Designing a nanobody against an XRE family transcriptional regulator

The target, an XRE family regulator from Pseudonocardiales: MSEDWAAVAKAINMRVNELGWRQRELAERSHVSQAIVRELQHHTVERRRSARTLEALSTTLGWHPQHLLAVLQNRTPPHPDEPTDDGHELWSRLDALEQRLAEITDRLEDVQTSLATVVEHVKPKR

The starting nanobody: QVQLVESGGGLVQVGGSLRLSCVVSGSYSRYSVVGWYRQAPGKRREMVADITGDGSTSYAGSVKGRFTISRDNAKKTSYLQMNNVKPEDTGVYYCRLVGLLDYWGQGTQVTVSS

In silico complex, binder last:
Amino acid sequence: MSEDWAAVAKAINMRVNELGWRQRELAERSHVSQAIVRELQHHTVERRRSARTLEALSTTLGWHPQHLLAVLQNRTPPHPDEPTDDGHELWSRLDALEQRLAEITDRLEDVQTSLATVVEHVKPKR
Amino acid sequence: QVQLVESGGGLVQVGGSLRLSCVVSGSYSRYSVVGWYRQAPGKRREMVADITGDGSTSYAGSVKGRFTISRDNAKKTSYLQMNNVKPEDTGVYYCRLVGLLDYWGQGTQVTVSS
């Protein structure tokens, strides 16, 4: 799925201006670090941010919790009155976390295997 | 569609108290940012207070400690409690609902008399 972080930055910046909030106010009210807020607003680093971060910013800015995620994925943001399936969404997020943990575990196993190979190649012969 | 109706405005003596209400008819989200703004004669409309869906409040410096914003999502209503009012608090007070769309009320006049 293509991710459009520039669209996220634009949405955040336009909304902050619409609300008349100062630079630090979004970070303070969302409990998202100022550094992360600045990176998202200015699109200065292209890296994935957690769904939880986008959810926190969405609700602080007066949107449905999935608003910024929808913007990121170039989907129509959900209507503010649209019900959130908390049970289904929580299960989906847990599943996504489990998949990421599995990926991390696989990468750690690869690192351990590579390290063992390196250690074997640098052991002195006595 | 969505309409915001302010009430509770009127004449109040310096040092007195007044409570403004804003009832939303139609679509209302508990996630919306609710605000109160005011416009004095000859001045720009200015923010007085706002409250996010999770209850975070913010106030203009000129009203901090005197005014309190609150909301009741079940009644689709926001409140601005104005205490220890001053002549500079005179103006038309507007409620604002900011969600997917941005809605304003018609305004209610508050006049502080000495």
């Amino acid at each position: 799925m293509s991710e459009d972080w520039a669209a996220v930055a634009k949405a955040i910046n336009m909304r902050v201006n619409e609300l008349g909030w100062r630079q630090r106010e979004l970070a303070e009210r969302s409990h998202v670090s100022q550094a992360i807020v600045r990176e998202l607003q200015h699109h200065t680093v292209e890296r994935r941010r957690s769904a939880r971060t986008l959810e926190a910013l969405s609700t602080t800015l007066g949107w449905h919790p999935q608003h910024l995620l929808a913007v990121l994925q170039n989907r129509t943001p959900p209507h503010p009155d649209e019900p959130t399936d908390d049970g289904h969404e929580l299960w989906s997020r847990l599943d996504a976390l489990e998949q990421r943990l599995a990926e991390i575990t696989d990468r750690l196993e690869d690192v351990q295997t590579s390290l063992a190979t390196v250690v074997e190649h640098v052991k002195p012969k006595r | 569609q969505v309409q915001l109706v302010e009430s509770g405005g009127g004449l109040v003596q310096v040092g007195g108290s007044l409570r403004l209400s804003c009832v939303v008819s139609g679509s209302y989200s508990r996630y919306s940012v609710v605000g109160w703004y005011r416009q004095a004669p000859g001045k720009r409309r200015e923010m007085v207070a706002d409250i996010t869906g999770d209850g975070s409040t913010s106030y203009a410096g000129s009203v901090k400690g005197r005014f309190t914003i609150s909301r009741d999502n079940a009644k689709k209503t926001s409140y601005l409690q104005m205490n220890n009012v001053k002549p500079e608090d005179t103006g038309v007070y507007y409620c604002r609902l900011v969600g997917l769309l941005d809605y304003w009320g018609q305004g209610t006049q508050v006049t502080v008399s000495s």

The site of interest combines helices and loops. The target's helices supply Arg15, Glu18, Leu19, Glu25, Glu28, Arg29 and Thr59 through Leu61, and its loops supply Trp21, Gly62 through Pro65, and Pro77 through Pro80. Residues are numbered sequentially along each chain, with no antibody numbering scheme.

Every structure and every change in binding described here is a computational prediction, unconfirmed by measurement. Each round makes substitutions in the nanobody's binding loops (CDR1, CDR2 and CDR3) and compares the variant with the working design, the best so far. At first that is the starting nanobody, which has no reliable placement on the target.

Round 1. Would Y31H and S32F in CDR1, with S56N in CDR2, make a stronger or a weaker candidate for binding? Result: Weaker, by prediction. The substitutions trade a phenol for an imidazole and enlarge both serines. Neither version settles into a trustworthy position, so no contact explains the drop, and the starting nanobody stays.

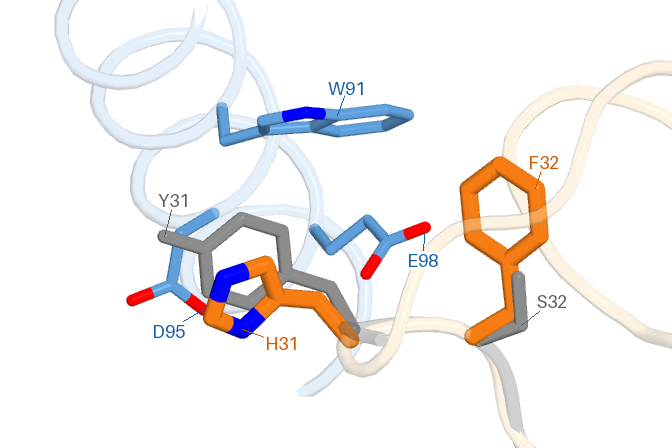
Y31H and S32F near the target's Trp91, Asp95 and Glu98, with the old binder overlaid on the new pose; old side chains are gray, new ones orange and target residues blue. In every panel, a dashed line is a polar contact in that particular model; only those that persist from model to model count as bonds in the text.

Round 2. Is Y31V with S56A a gain, a loss or neutral for binding? Result: A predicted loss. Both substitutions remove a hydroxyl, and valine also gives up the aromatic ring in CDR1. The placement remains uncertain, leaving the cause open, and the pair is dropped.

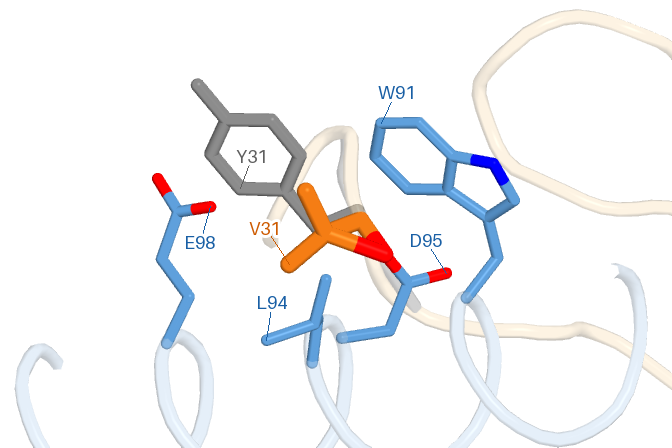
Y31V near the target's Trp91, Leu94, Asp95 and Glu98, with the old binder overlaid on the new pose.

Round 3. True or false: the variant with S32H and V33Y binds about as well as the working design? Result: False; it is predicted to bind worse. Rings replace small side chains at neighboring CDR1 positions, but the extra surface brings no dependable binding mode. Neither substitution can be blamed separately, and neither is kept.

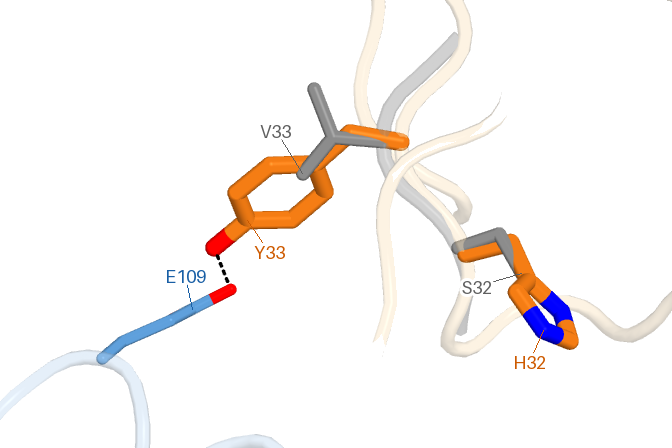
S32H and V33Y with the target's Glu109, the old binder overlaid on the new pose.

Round 4. Y31R: keep or toss, as far as binding goes? Result: Toss; computed binding worsens. A flexible, positive side chain replaces the CDR1 tyrosine. Because this substitution comes alone, it shows that tyrosine is favored over arginine here, though there is no reliable interface to say why.

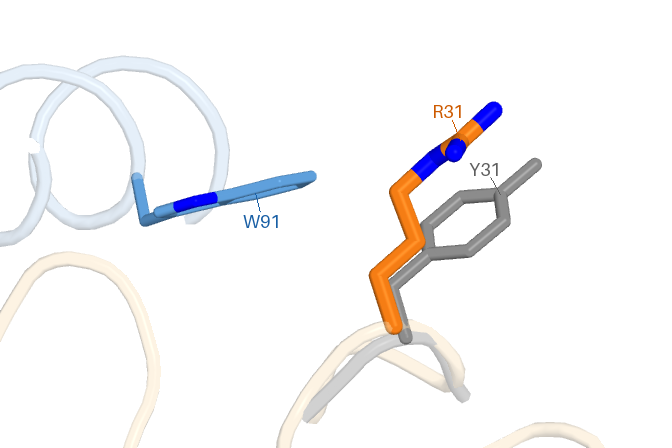
Y31R beside the target's Trp91, with the old binder overlaid on the new pose.

Round 5. Would D50Y and S58G, both in CDR2, strengthen or weaken the candidate? Result: Weaken it, the model suggests. One swaps a negative charge for a ring and the other removes a side chain. The nanobody still has no clear seat on the target, so the reason is unknown and the start is retained.

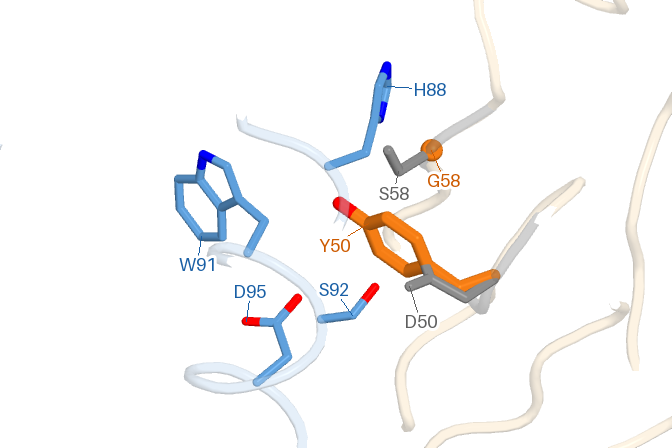
D50Y and S58G near the target's His88, Trp91, Ser92 and Asp95, with the old binder overlaid on the new pose.

Round 6. How should V98M in CDR3 be labelled: gain, loss or neutral? Result: A predicted gain. A credible complex now appears, in which the nanobody's Met98 rests against the target's Leu19 and hydrogen-bonds through its backbone to Arg15. Methionine is longer and more pliable than valine, which may let it reach the leucine while the backbone meets the arginine. This variant becomes the working design.

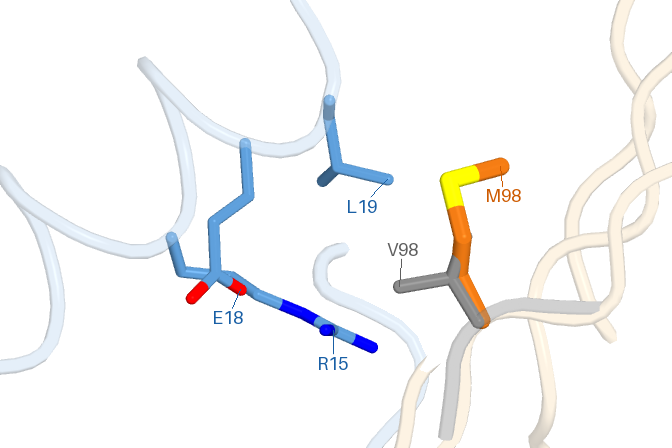
V98M with the target's Arg15, Glu18 and Leu19.

Round 7. The claim is that T52D in CDR2 leaves binding about unchanged. True or false? Result: False; predicted binding is far worse. The nanobody's Thr52 lies against the target's Trp21, whereas with aspartate the complex is no longer placed reliably. A carboxylate is costly to strip of water, and probably suits this aromatic surface poorly. Thr52 stays.

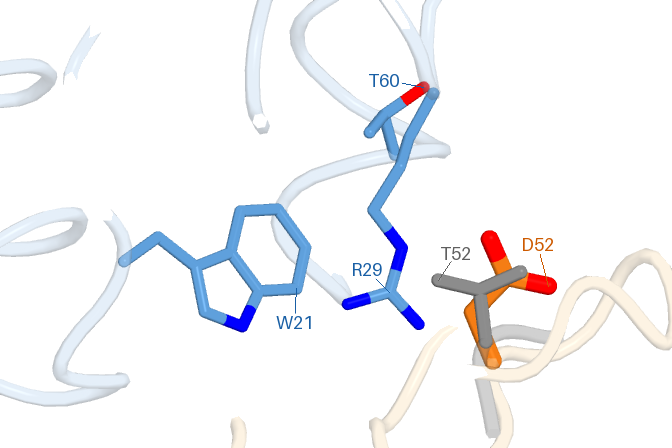
T52D with the target's Trp21, Arg29 and Thr60, the variant overlaid on the earlier pose.

Round 8. Should R30F in CDR1 be kept or tossed? Result: Tossed; modelled binding worsens sharply. The nanobody's Arg30 has no consistent partner on the target, yet phenylalanine here leaves the whole placement in doubt. The contacts do not explain this, although an effect on loop shape or overall charge is possible.

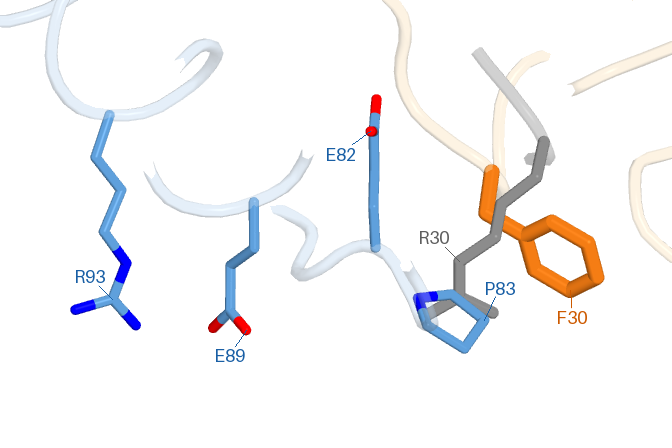
R30F with the target's Glu82, Pro83, Glu89 and Arg93.

Round 9. Would V33I in CDR1 give a stronger or a weaker candidate? Result: Stronger, according to the prediction. The nanobody's Val33 touches only the target's Leu19, while isoleucine also reaches Trp21, Leu61 and Gly62. The added carbon appears to fill out a hydrophobic patch. That seems to outweigh two losses at Trp21: a hydrogen bond from the nanobody's Asp50 and packing by its Thr52. Ile33 joins the working design.

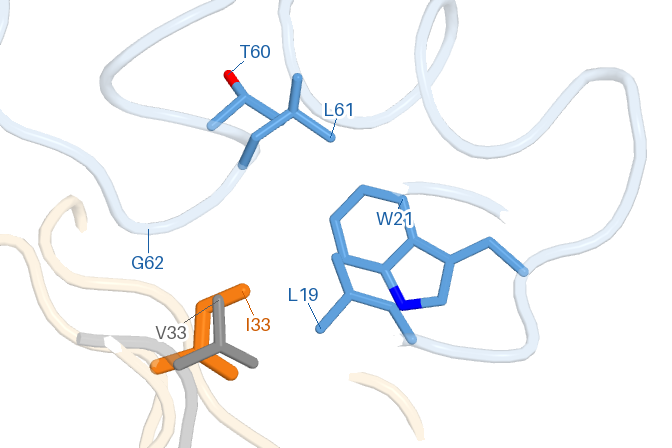
V33I with the target's Leu19, Trp21, Thr60, Leu61 and Gly62.

Round 10. Do G26K, S32G and I33L, all in CDR1, amount to a gain, a loss or no change? Result: A large predicted loss. In the working design, Gly26 makes no lasting contact, Ser32 grazes the target's Gly62, and Ile33 covers the hydrophobic patch. The variant has no dependable placement. Leucine's different branching may fit badly, but moving a glycine could equally reshape the loop. All three are discarded.

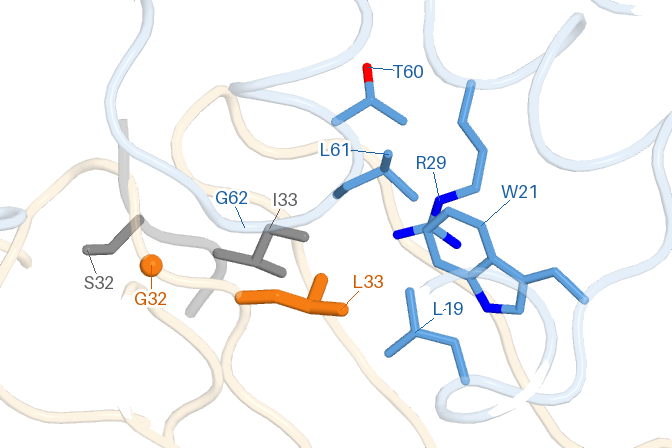
I33L and S32G with the target's Leu19, Trp21, Arg29, Thr60, Leu61 and Gly62.

Round 11. True or false: the CDR2 variant S58K and the working design bind about equally? Result: True, as computed. The nanobody's Ser58 only brushes the target's Glu25 and Arg29, while lysine lies along Glu25 and forms a salt bridge with Glu28. Exposed ion pairs often yield little because water competes for both charges, which may be the case here. The working design retains serine.

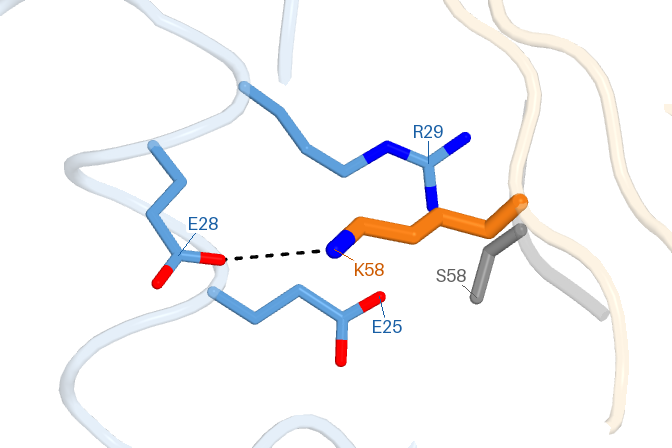
S58K with the target's Glu25, Glu28 and Arg29.

Round 12. T52L in CDR2 with L100Y in CDR3: keep or toss? Result: Keep; predicted binding improves. Where the nanobody's Thr52 skims the target's Arg29 and Thr60, leucine packs against both and against Trp21. Tyr100 takes over Leu100's contact with the target's Pro80, and aromatic rings generally pair well with proline. The pose also shifts, and the nanobody's Ser56 loses its hydrogen bonds to Arg29. Both substitutions go forward, and their contributions cannot be separated.

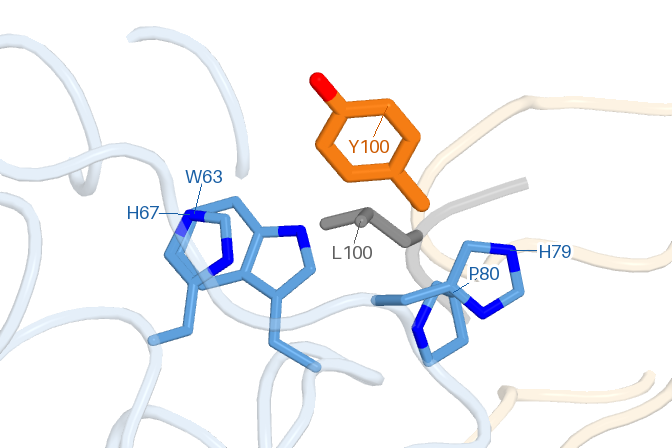
L100Y with the target's Trp63, His67, His79 and Pro80.

Round 13. Is the Y31F variant a stronger or a weaker candidate? Result: Neither; it is predicted to be about equivalent. The nanobody's Tyr31 meets the target's Thr59, Trp63, His64 and Pro65, and phenylalanine retains only Pro65. The hydroxyl thus seems dispensable, and the ring against proline may be what counts. Tyr31 remains in the working design.

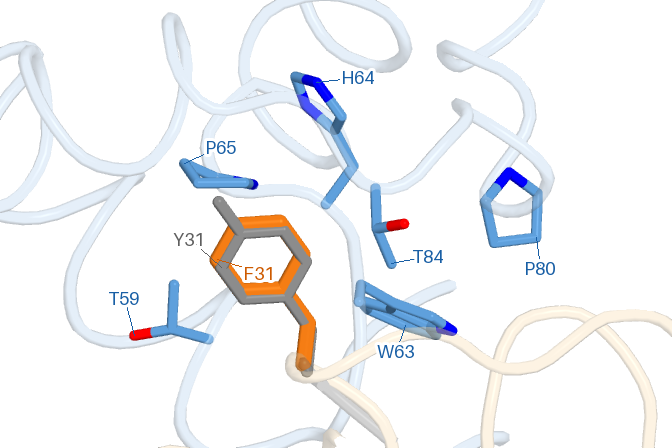
Y31F with the target's Thr59, Trp63, His64, Pro65 and Pro80.

Round 14. Gain, loss or neutral: which label fits M98P in CDR3? Result: Loss, in the model. The nanobody's Met98 packs against the target's Glu18 and Leu19 and makes a backbone hydrogen bond to Arg15. Proline keeps only the Leu19 contact, and nearby Tyr100 comes away from the target's Pro80. Proline's short, rigid ring probably limits its reach and bends the loop unhelpfully. Met98 stays.

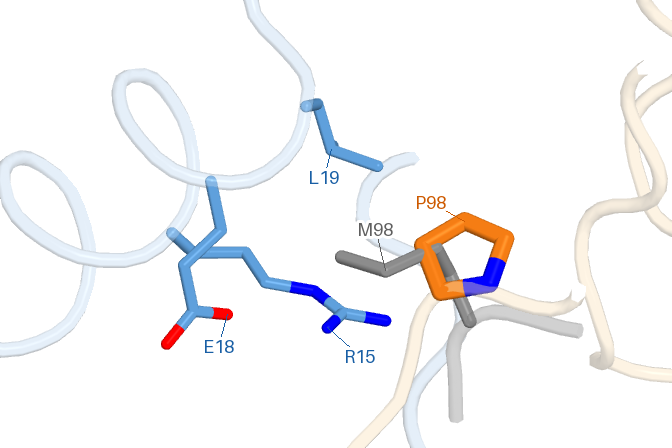
M98P with the target's Arg15, Glu18 and Leu19.

Round 15. The claim is that S29D and V34A in CDR1, with S58K in CDR2, leave binding about the same. True or false? Result: False; the variant is predicted to bind far better, and it becomes the working design. The nanobody's Asp29 still packs against the target's Pro80 but lacks serine's hydrogen bond to that backbone, and Tyr31 now reaches Pro80 too. Lys58 lies against the target's Glu25 and Arg29, which serine hardly reached, while Leu52 leaves Trp21. Position 34 makes no regular contact before or after. These changes do not readily explain so large a gain. S58K alone was neutral in an earlier background, so the credit belongs to the combination.

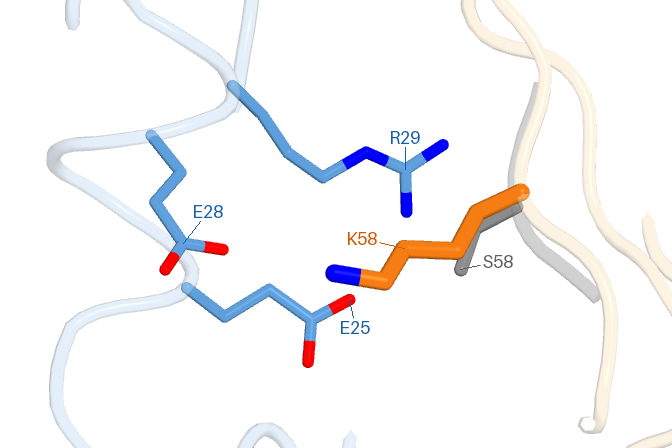
S58K with the target's Glu25, Glu28 and Arg29.

Round 16. Should T57N in CDR2, with G99L and D102Y in CDR3, be kept or tossed? Result: Tossed; computed binding falls steeply. In the working design, Gly99 hydrogen-bonds through its backbone to the target's Arg15, Thr57 lightly touches Arg29, and Asp102 has no regular partner. The variant cannot be positioned with confidence. Leucine may crowd the close approach that glycine permits, though the other substitutions could contribute.

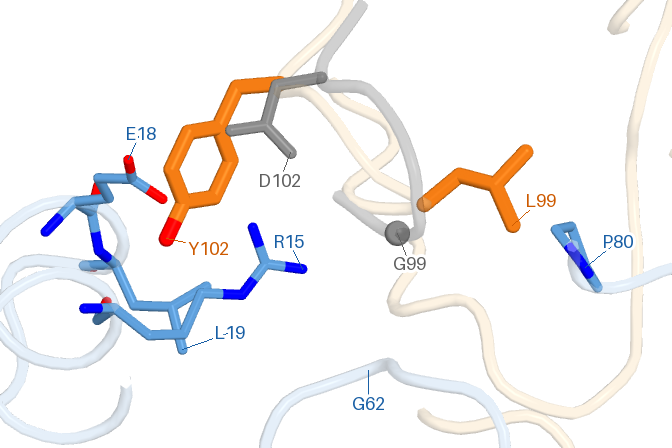
G99L and D102Y with the target's Arg15, Glu18, Leu19, Gly62 and Pro80, the variant overlaid on the earlier pose.

Round 17. Would Y28K in CDR1 with G99D in CDR3 make the candidate stronger or weaker? Result: Much weaker, by prediction, so both are dropped. The nanobody's Tyr28 has no persistent contact, while Gly99 holds the backbone bond to the target's Arg15. Aspartate could in principle pair with that arginine, but no convincing complex emerges. Space or backbone shape may matter more than charge at position 99, although Y28K is not ruled out as the cause.

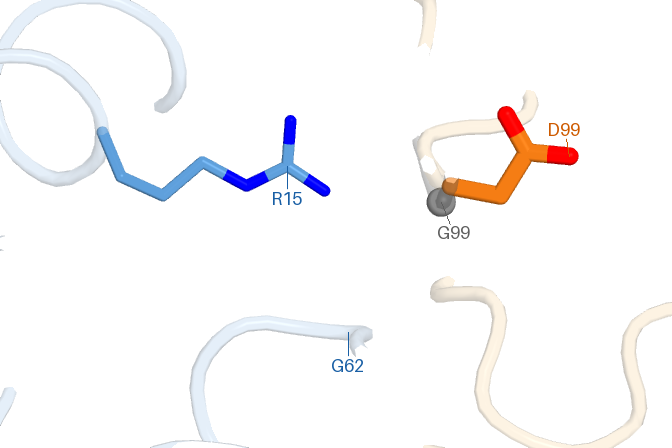
G99D with the target's Arg15 and Gly62, the variant overlaid on the earlier pose.

Round 18. Is G99N with D102E, both in CDR3, a gain, a loss or neutral? Result: A large computed loss. The nanobody's Asn99 preserves the backbone bond to the target's Arg15, but Met98 loses its own. Tyr100 trades the target's His79 for Trp63 and His67, and Leu52 regains Trp21. Position 102 stays without a steady partner. A side chain at 99 plausibly displaces its neighbors, though glycine is never replaced alone. The working design is unchanged.

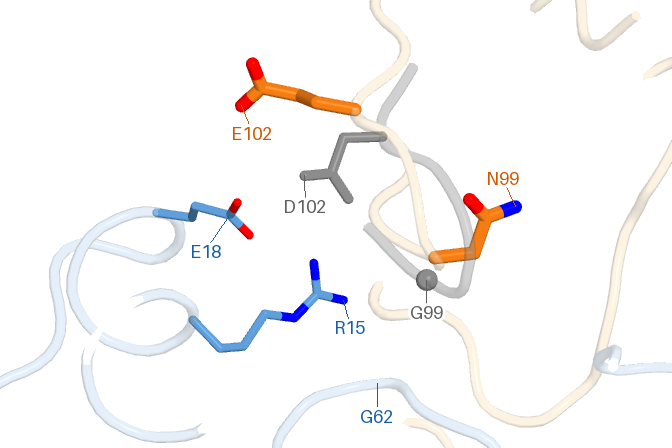
G99N and D102E with the target's Arg15, Glu18 and Gly62.

Round 19. True or false: the CDR3 variant Y100I binds about as well as the working design? Result: False; it is expected to bind far worse. The nanobody's Tyr100 lies against the target's His79 and Pro80, and with isoleucine the placement becomes unreliable. Leucine supported a pose in earlier designs, so a ring is not the only option. Isoleucine's branching next to the backbone, along with the lost flat surface, may be the problem. Tyr100 stays.

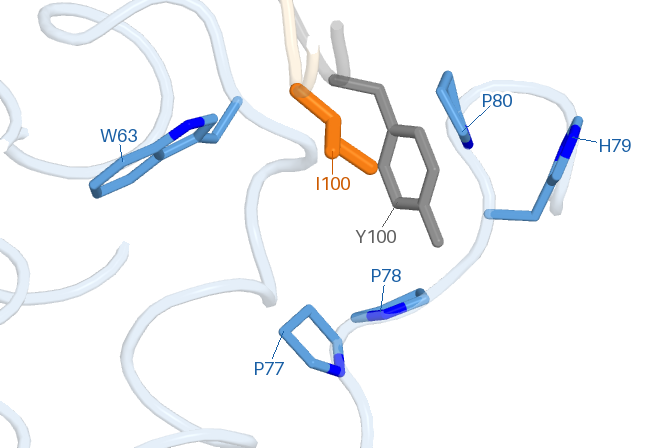
Y100I with the target's Trp63, Pro77, Pro78, His79 and Pro80.

The best design overall comes from round 15 and carries S29D, V33I, V34A, T52L, S58K, V98M and L100Y. It is predicted to bind far better than the start, with a confidently modelled interface.

Its sequence: QVQLVESGGGLVQVGGSLRLSCVVSGSYDRYSIAGWYRQAPGKRREMVADILGDGSTKYAGSVKGRFTISRDNAKKTSYLQMNNVKPEDTGVYYCRLMGYLDYWGQGTQVTVSS

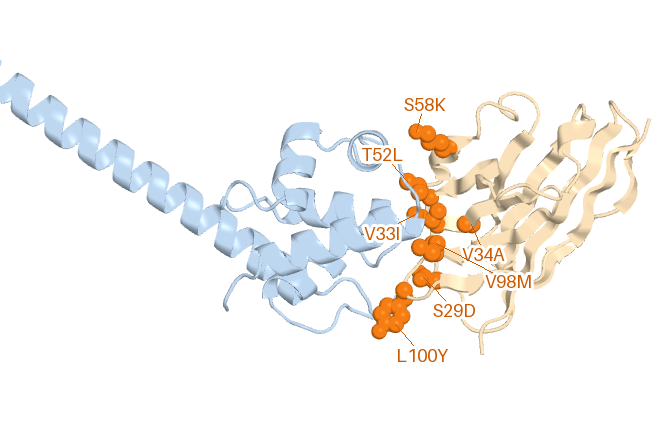
The whole final complex, with the target pale blue, the nanobody pale orange and the side chains that differ from the start as orange spheres.

What does this target want from a binder? The predictions favor hydrophobic coverage of its Leu19, Trp21, Leu61 and Gly62, together with backbone hydrogen bonds to its Arg15. The best-supported choices are isoleucine at nanobody position 33 and a long, flexible methionine at 98, each an improvement on its own. Beside them, glycine is favored at 99. The target's proline-bearing loops take aromatic rings well: tyrosine or phenylalanine at 31 against Pro65, and tyrosine at 100 against His79 and Pro80.

Around this core, the nanobody's Leu52 packs against the target's Arg29 and Thr60, Lys58 against Glu25 and Arg29, and Asp29 against Pro80. These residues, like Ala34, are favored only as parts of combinations. The nanobody's Arg96 hydrogen-bonds to the backbone of the target's Glu18, and its Asp50 forms a salt bridge with Arg29 despite the like charge of Glu25 nearby.

The predictions argue against aspartate at 52, proline at 98, isoleucine at 100 and phenylalanine in place of Arg30. Arginine at 31 also fares poorly in the starting nanobody, and every combination that puts a side chain at 99 fares far worse. An added salt bridge at 58 brings no clear predicted benefit by itself, so the models favor a close hydrophobic fit and an undisturbed CDR3 backbone first.